# Refining a nanobody against an R3H domain-containing protein

The target was an R3H domain-containing protein from the Parcubacteria group: MIKENKNILENNADKYYDELKSIIKNFLDKLTVEFSDIEISEDKICPIFLIKTTDSGVLIGNSGESLRALNHIIKKIFEKRFSQYDAKNKMQFSLDINGYYESKIETLKNQTRILAERARMFKSDIKMSPMNAYERMIIHAAFANYPEINTESEGEGKMRRIILKYNKNK

The starting nanobody, numbered sequentially, was: EVQLVESGGGLVQPGGSLRLSCAASGGSLSNGLTGWFRQAPGKEREFVAAIDPRKGSTAYADSVKGRFTISADNSKNTAYLQMNSLKPEDTAVYYCAKADRSGNEDWGQGTLVTVSS

Predicted starting complex, target first:
């Protein structure tokens, strides 16, 4: 029996979605956080559970630290609850609050665009602030064909960052 | 959280082709971005290609565009990098990476690709 078979998980998606919503709602209730809705991204292997709330600051925290912790906690609760039925259930999901992650990425792209034009204007390299691997991949992808600018990753660990390198021949 | 194992590296002549595989376990590749990076001796690790299954989009570094193709097979939880028209400059250790919007990232151990006559 293949318990991690993707097709099996997809066939049971509605049950897991309802249960996961219940877990999220119960957790938010215990935190006394008010919310209006939990929206689920359509038809995906790893859905995004988008929480709509006016209490977003507490849930997101400084630079998203609380939201990351919330994701971890809800994942552990979900895994524990489902270990009684299917220890191999590896359903993937993520939580977002009011579109925080998408807004953060769009801000990053805008900042990068401004710095890329500065690099072209001064014909020099610009080092961006440290960012995680996801953010670096987004920038590499979005700026792959940007005129006269190559994107490179530099640094180690939490200090890794994008360098916008001026390249006249690009 | 997610374990990534690259395979498919080796020695190939200029102009040749290789297909790299990145098999994932302990989690799905489709809940974030999957990318290929490479590190040549004495150089920093550089971006090669990425795929975002949620948006159906791919991206490539200029140095490999038109020669390399990234893809994924969700049924095998595996990502691929098809490398054609290989050049000596492509010689490097190739790493597969998975990253999600929460800042979690997982990296493979790398597979060596050597392009030489």
């Amino acid at each position: 029996m293949i318990k991690e078979n993707k097709n099996i998980l997809e066939n049971n998606a509605d049950k897991y979605y309802d249960e996961l919503k219940s877990i999220i709602k119960n957790f938010l209730d215990k935190l006394t956080v008010e919310f209006s809705d939990i929206e689920i991204s359509e038809d995906k292997i790893c859905p995004i559970f988008l929480i709509k709330t006016t209490d977003s600051g507490v849930l997101i925290g400084n630079s998203g630290e609380s939201l990351r912790a919330l994701n971890h906690i809800i994942k552990k609760i979900f895994e524990k609850r489902f270990s009684q039925y299917d220890a191999k259930n590896k359903m993937q999901f993520s939580l977002d609050i009011n579109g925080y992650y998408e807004s953060k990425i769009e801000t990053l792209k805008n900042q990068t665009r401004i710095l890329a034009e500065r690099a072209r204007m001064f014909k020099s390299d610009i080092k961006m602030s440290p960012m995680n691997a996801y953010e670096r991949m987004i920038i590499h992808a979005a700026f792959a064909n940007y005129p006269e600018i190559n994107t490179e990753s530099e640094g180690e660990g939490k200090m890794r960052r994008i360098i916008l390198k001026y390249n006249k021949n690009k | 959280e997610v374990q990534l194992v690259e395979s498919g590296g080796g020695l190939v002549q200029p102009g040749g082709s290789l297909r790299l595989s990145c098999a994932a376990s302990g989690g799905s590749l489709s809940n974030g971005l999957t990318g290929w990076f490479r590190q040549a001796p004495g150089k920093e690790r550089e971006f090669v290609a990425a795929i975002d299954p949620r948006k159906g989009s791919t991206a490539y570094a200029d140095s490999v565009k038109g020669r390399f193709t990234i893809s994924a097979d969700n049924s095998k939880n595996t990502a691929y990098l098809q490398m054609n028209s290989l050049k000596p400059e492509d010689t490097a250790v190739y790493y597969c990476a998975k990253a999600d919007r929460s800042g979690n990232e997982d990296w493979g151990q790398g597979t060596l690709v050597t392009v030489s006559s």

All structures and binding effects here are computed estimates that only experiments could confirm.

## 1. K98R and S102K

With K98R and S102K in the binder's CDR3, computed binding held about level, leaving the starting design as the incumbent. Position 98 made no lasting target contact with either side chain. S102 had grazed the target's R68, N71 and Y101, whereas lysine brought a positive charge near the target's positive K75, with no evident net cost.

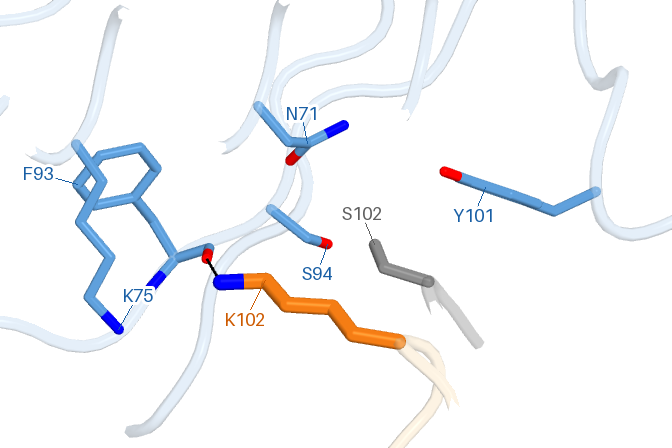
S102K beside target N71, K75 and Y101, with the old side chain gray, the new one orange and target residues blue. Only one of the repeated predictions is pictured each time, with dashes for its possible hydrogen bonds; some don't hold up in repeat predictions, and the text doesn't count them.

## 2. S30G and S102Q

Computed binding went up with S30G in CDR1 and S102Q in CDR3, and this design became the incumbent. Position 30 remained marginal to the target's I45 and C46. Glutamine, longer than serine and uncharged, settled against the target's R68 and N71 and hydrogen-bonded to N71. That reach probably helped, although the replacements were not separated.

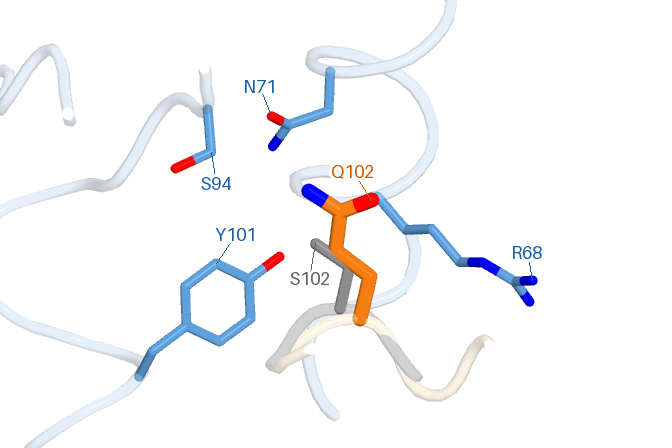
S102Q with target R68, N71, S94 and Y101.

## 3. G27E, A99Y and Q102K

Combining G27E, A99Y and Q102K sent computed binding sharply down, and the incumbent stayed. No reliable complex was predicted, so the new contacts were unknown. G27 had only brushed the target's Q92, but A99 had nestled against its A133 and Y134, where tyrosine may have been too large. The design also gave up the glutamine that bonded to target N71.

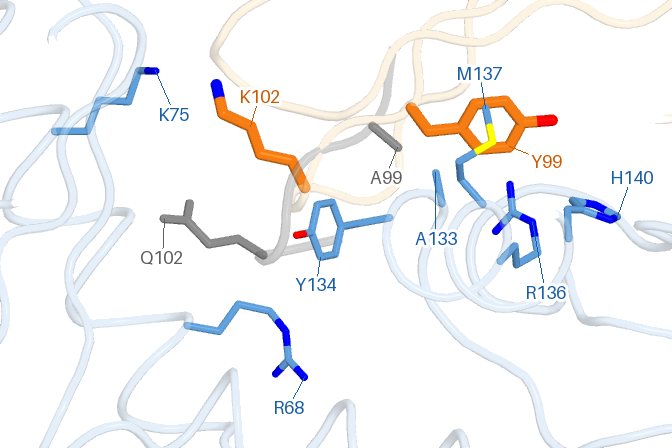
A99Y and Q102K with target R68, K75, A133 and Y134.

## 4. L33F and E105D

L33F in CDR1 and E105D in CDR3 brought computed binding down and were dropped. Phenylalanine met the same hydrophobic target residues as leucine, Y134, M137 and I138, and aspartate kept glutamate's contact with target A133. The binder's R101 lost touch with the target's Y101, but these similar contacts did not clearly explain the decline.

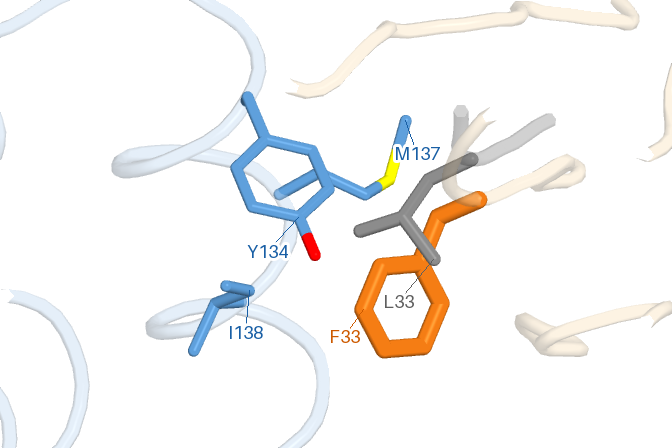
L33F with target Y134, M137 and I138.

## 5. Q102S and N104T

After Q102S and N104T, computed binding went down, so the incumbent stood. Serine only skimmed the target's R68 and N132, forfeiting the hydrogen bond to N71, and threonine lost asparagine's bond to R68. The binder's R101 again left target Y101. Both shorter side chains seemed unable to reach the polar partners of the amides they replaced.

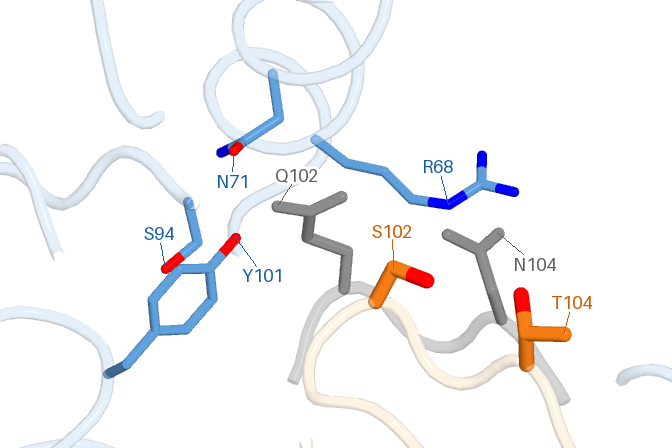
Q102S and N104T with target R68, N71, S94 and Y101.

## 6. L33V and D100W

The design carrying L33V and D100W saw computed binding go far down and was discarded. Its placement on the target was too uncertain to read. Valine may have underfilled leucine's spot against the target's Y134, M137 and I138, or tryptophan may have crowded Y134, which D100 had scarcely reached.

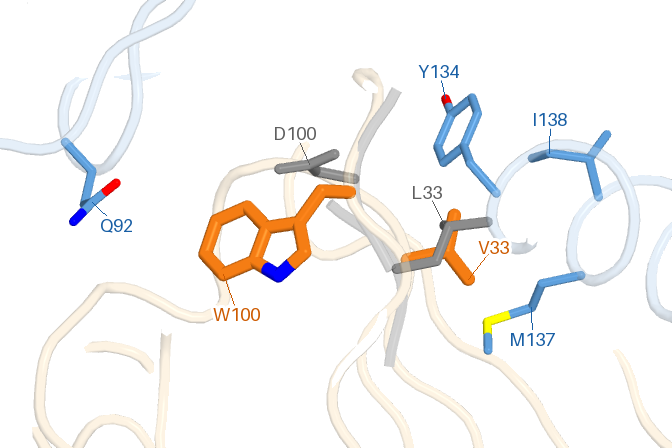
L33V and D100W with target Y134, M137 and I138.

## 7. G30R, N31Y and R101P

G30R, N31Y and R101P together moved computed binding up, giving a new incumbent. Where glycine had offered almost nothing, arginine formed a salt bridge with the target's D43 and lay along I45. Tyrosine kept asparagine's contact with target C46 and extended to S94.

In CDR3, proline retained arginine's contacts with the target's Y101 and Y134, perhaps while stiffening the loop, and the binder's Q102 now also met target Y101. Any of the three could have contributed.

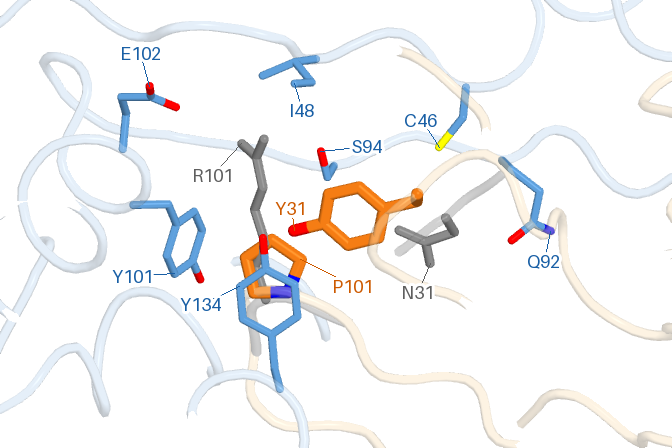
R101P and N31Y with target C46, S94, Y101 and Y134.

## 8. A97K and E105S

Computed binding went up with A97K and E105S in CDR3, and both entered the incumbent. Lysine's long aliphatic stem rested on the target's M137, which alanine had hardly reached, although its charge sat near the target's positive R136. Serine largely withdrew from glutamate's contact with target A133.

In the binder's framework, D62 and the backbone of Y60 gained hydrogen bonds to target N145, while Q102 lost a backbone bond to target R68. The benefit may therefore have come partly from how the whole nanobody sat.

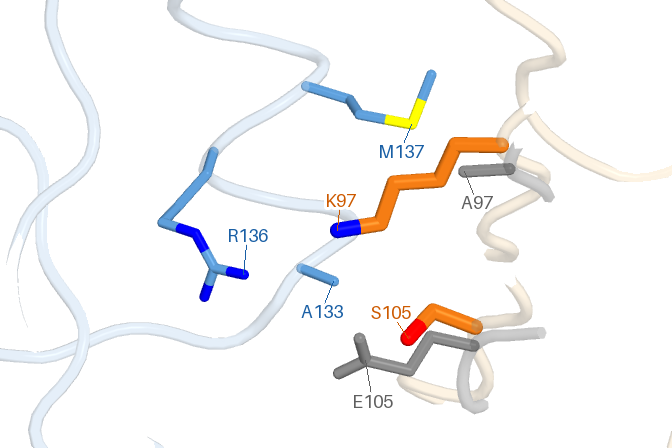
A97K and E105S with target A133, R136 and M137.

## 9. K97I and Q102Y

K97I with Q102Y drove computed binding steeply down, and neither was kept. Isoleucine still touched the target's M137, without the like-charge pairing. Tyrosine preserved glutamine's bond to target N71, added one to the L95 backbone, and spread across L67, R68, S94 and Y101. However, the binder's Y60 and D62 lost their bonds to target N145. A richer local interface may have come at the expense of the fit elsewhere.

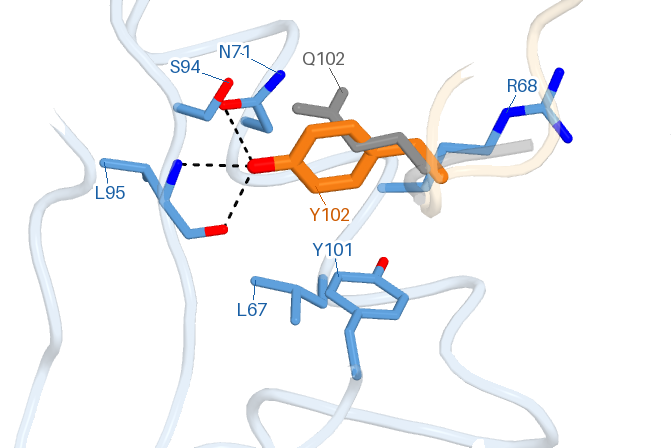
Q102Y with target L67, R68, N71, S94, L95 and Y101.

## 10. K97Y and S105T

With K97Y and S105T, computed binding went down a long way, leaving the incumbent in place. Tyrosine took over lysine's contact with target M137, and threonine sat closer to target A133 than serine had. Meanwhile, the binder's A99 left A133 and its N74 left target I45. Added bulk may have displaced the binder, though the contacts explained little of so large a fall.

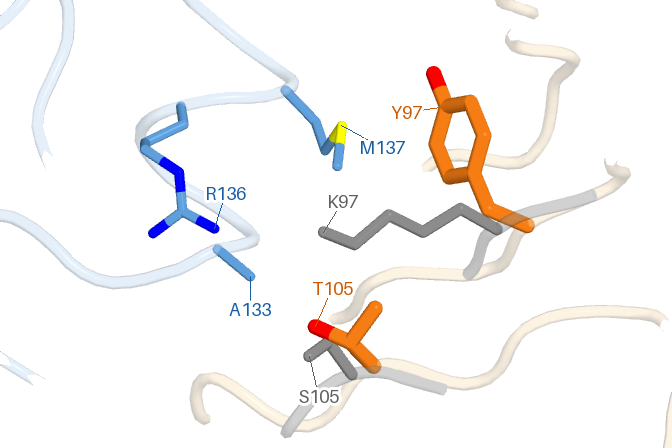
K97Y and S105T with target A133, R136 and M137.

## 11. Y31F and K97A

Y31F and K97A took computed binding down and were set aside. Phenylalanine preserved tyrosine's contacts with the target's C46 and S94, but alanine fell short of lysine's hold on M137. The binder's F37, F47 and Y60 lost contacts with target H140, A141 and N145, respectively. Every departure from K97 had now accompanied a decline, suggesting that lysine suited the site, although none was tested alone.

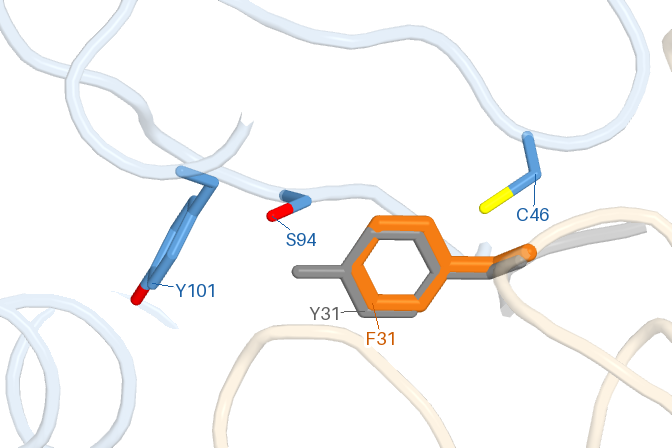
Y31F with target C46, S94 and Y101.

## 12. S28Y and G35A

Computed binding was essentially unchanged by S28Y and G35A in CDR1, so the incumbent was retained. Tyrosine firmed up serine's faint contacts with the target's I45, C46 and Q92, while position 35 stayed peripheral to M137. The binder's R54 and N74 lost contact with target I48 and I45, respectively, possibly cancelling the gain.

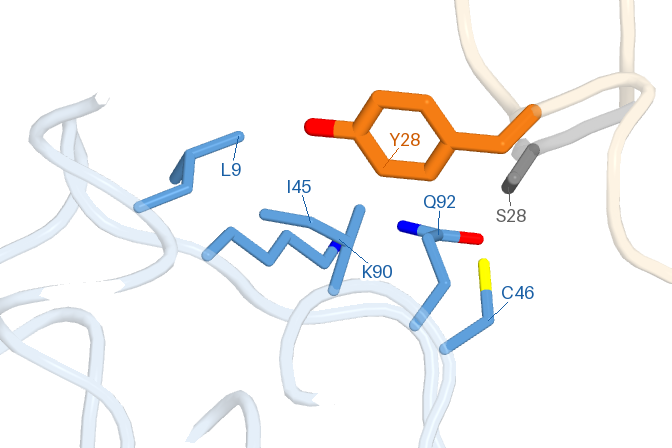
S28Y with target I45, C46 and Q92.

## 13. R30L, Y31S and G103D

R30L, Y31S and G103D pushed computed binding far down and were not carried forward. No dependable arrangement of the complex emerged. The design removed both the charge paired with target D43 and the ring covering C46 and S94. It also replaced a flexible CDR3 glycine near target R68 and N132, so the cause remained ambiguous.

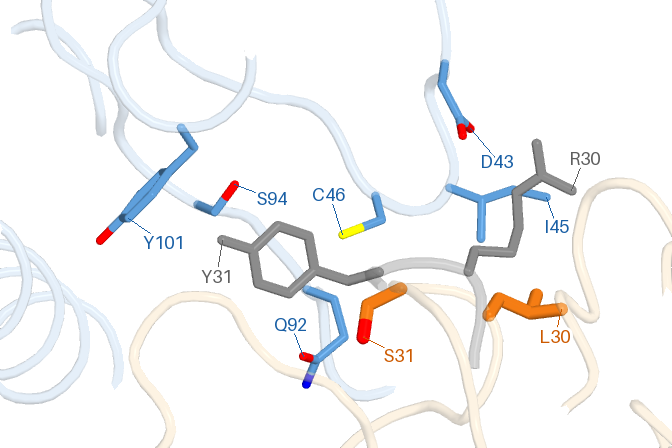
Y31S and R30L with target D43, I45, C46 and S94.

## 14. G27N and R54W

Computed binding went down heavily with G27N in CDR1 and R54W in CDR2, and the incumbent remained. Position 27 merely traded a glancing contact with target Q92 for one with K90. R54 had formed a salt bridge with target D43, hydrogen-bonded to the C46 backbone and leaned on I48, whereas tryptophan touched only I45. The binder's R30 lost its own bridge to D43, so the collapse of this charged network was the likely cause.

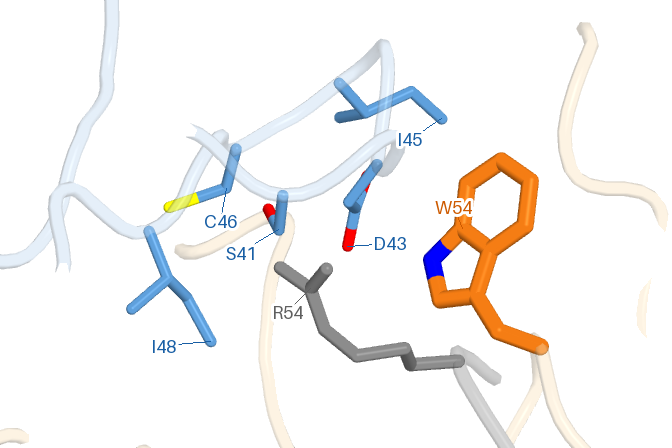
R54W with target D43, I45, C46 and I48.

## 15. R30L and G35L

R30L and G35L produced a large downward shift in computed binding and were rejected. L30 kept arginine's contact with target I45 but could not pair with D43. L35 reached target M137 more fully than glycine had, yet the binder's F37 and F47 lost H140, and its K65 lost a bond to target N145. Both the missing charge and crowding at position 35 were plausible causes.

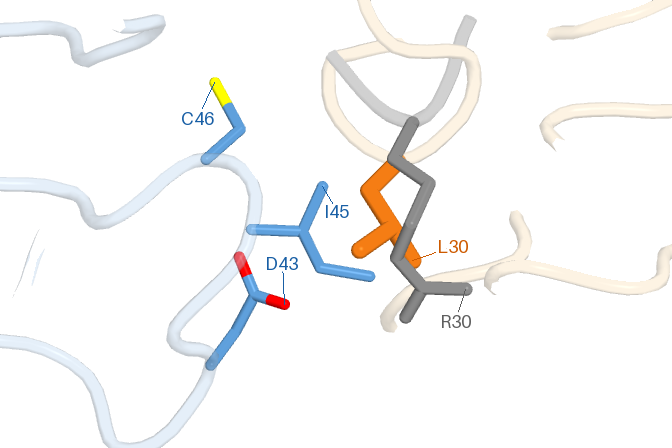
R30L with target D43, I45 and C46.

## What the predictions favor

Design 8 was the best overall, with computed binding far above the start and a confidently modelled interface. It carried S30R, N31Y, A97K, R101P, S102Q and E105S: EVQLVESGGGLVQPGGSLRLSCAASGGSLRYGLTGWFRQAPGKEREFVAAIDPRKGSTAYADSVKGRFTISADNSKNTAYLQMNSLKPEDTAVYYCKKADPQGNSDWGQGTLVTVSS

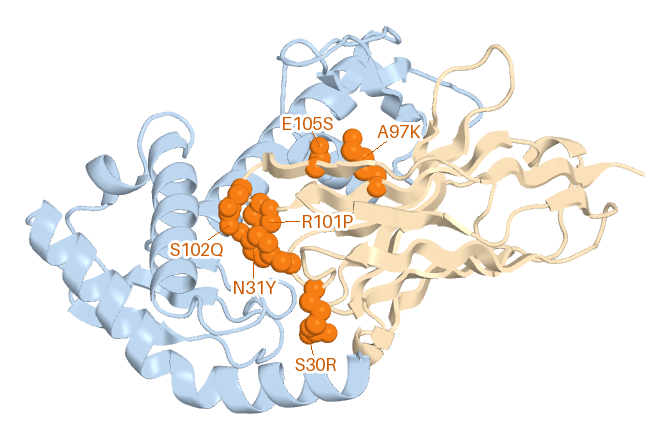
The final complex, with the target pale blue, the binder pale orange and side chains differing from the start as orange spheres.

The predictions favor arginines at binder positions 30 and 54 to pair with target D43, and an aromatic ring at 31 over C46 and S94. The target's hydrophobic Y134, M137 and I138 appear to want moderate bulk, supplied by the binder's L33, A99, P101 and the stem of K97. Amides at binder positions 102 and 104 suit target N71 and R68. In the framework, F37 and F47 cover target H140, while Y60, D62 and K65 hydrogen-bond to N145.

The predictions argue against removing those arginines or amides, resizing L33, replacing K97, or putting large side chains at 35, 99 and 100. These are inferences, because the replacements always came in groups. Extra contact at one position did not raise computed binding when the rest of the binder lost its fit.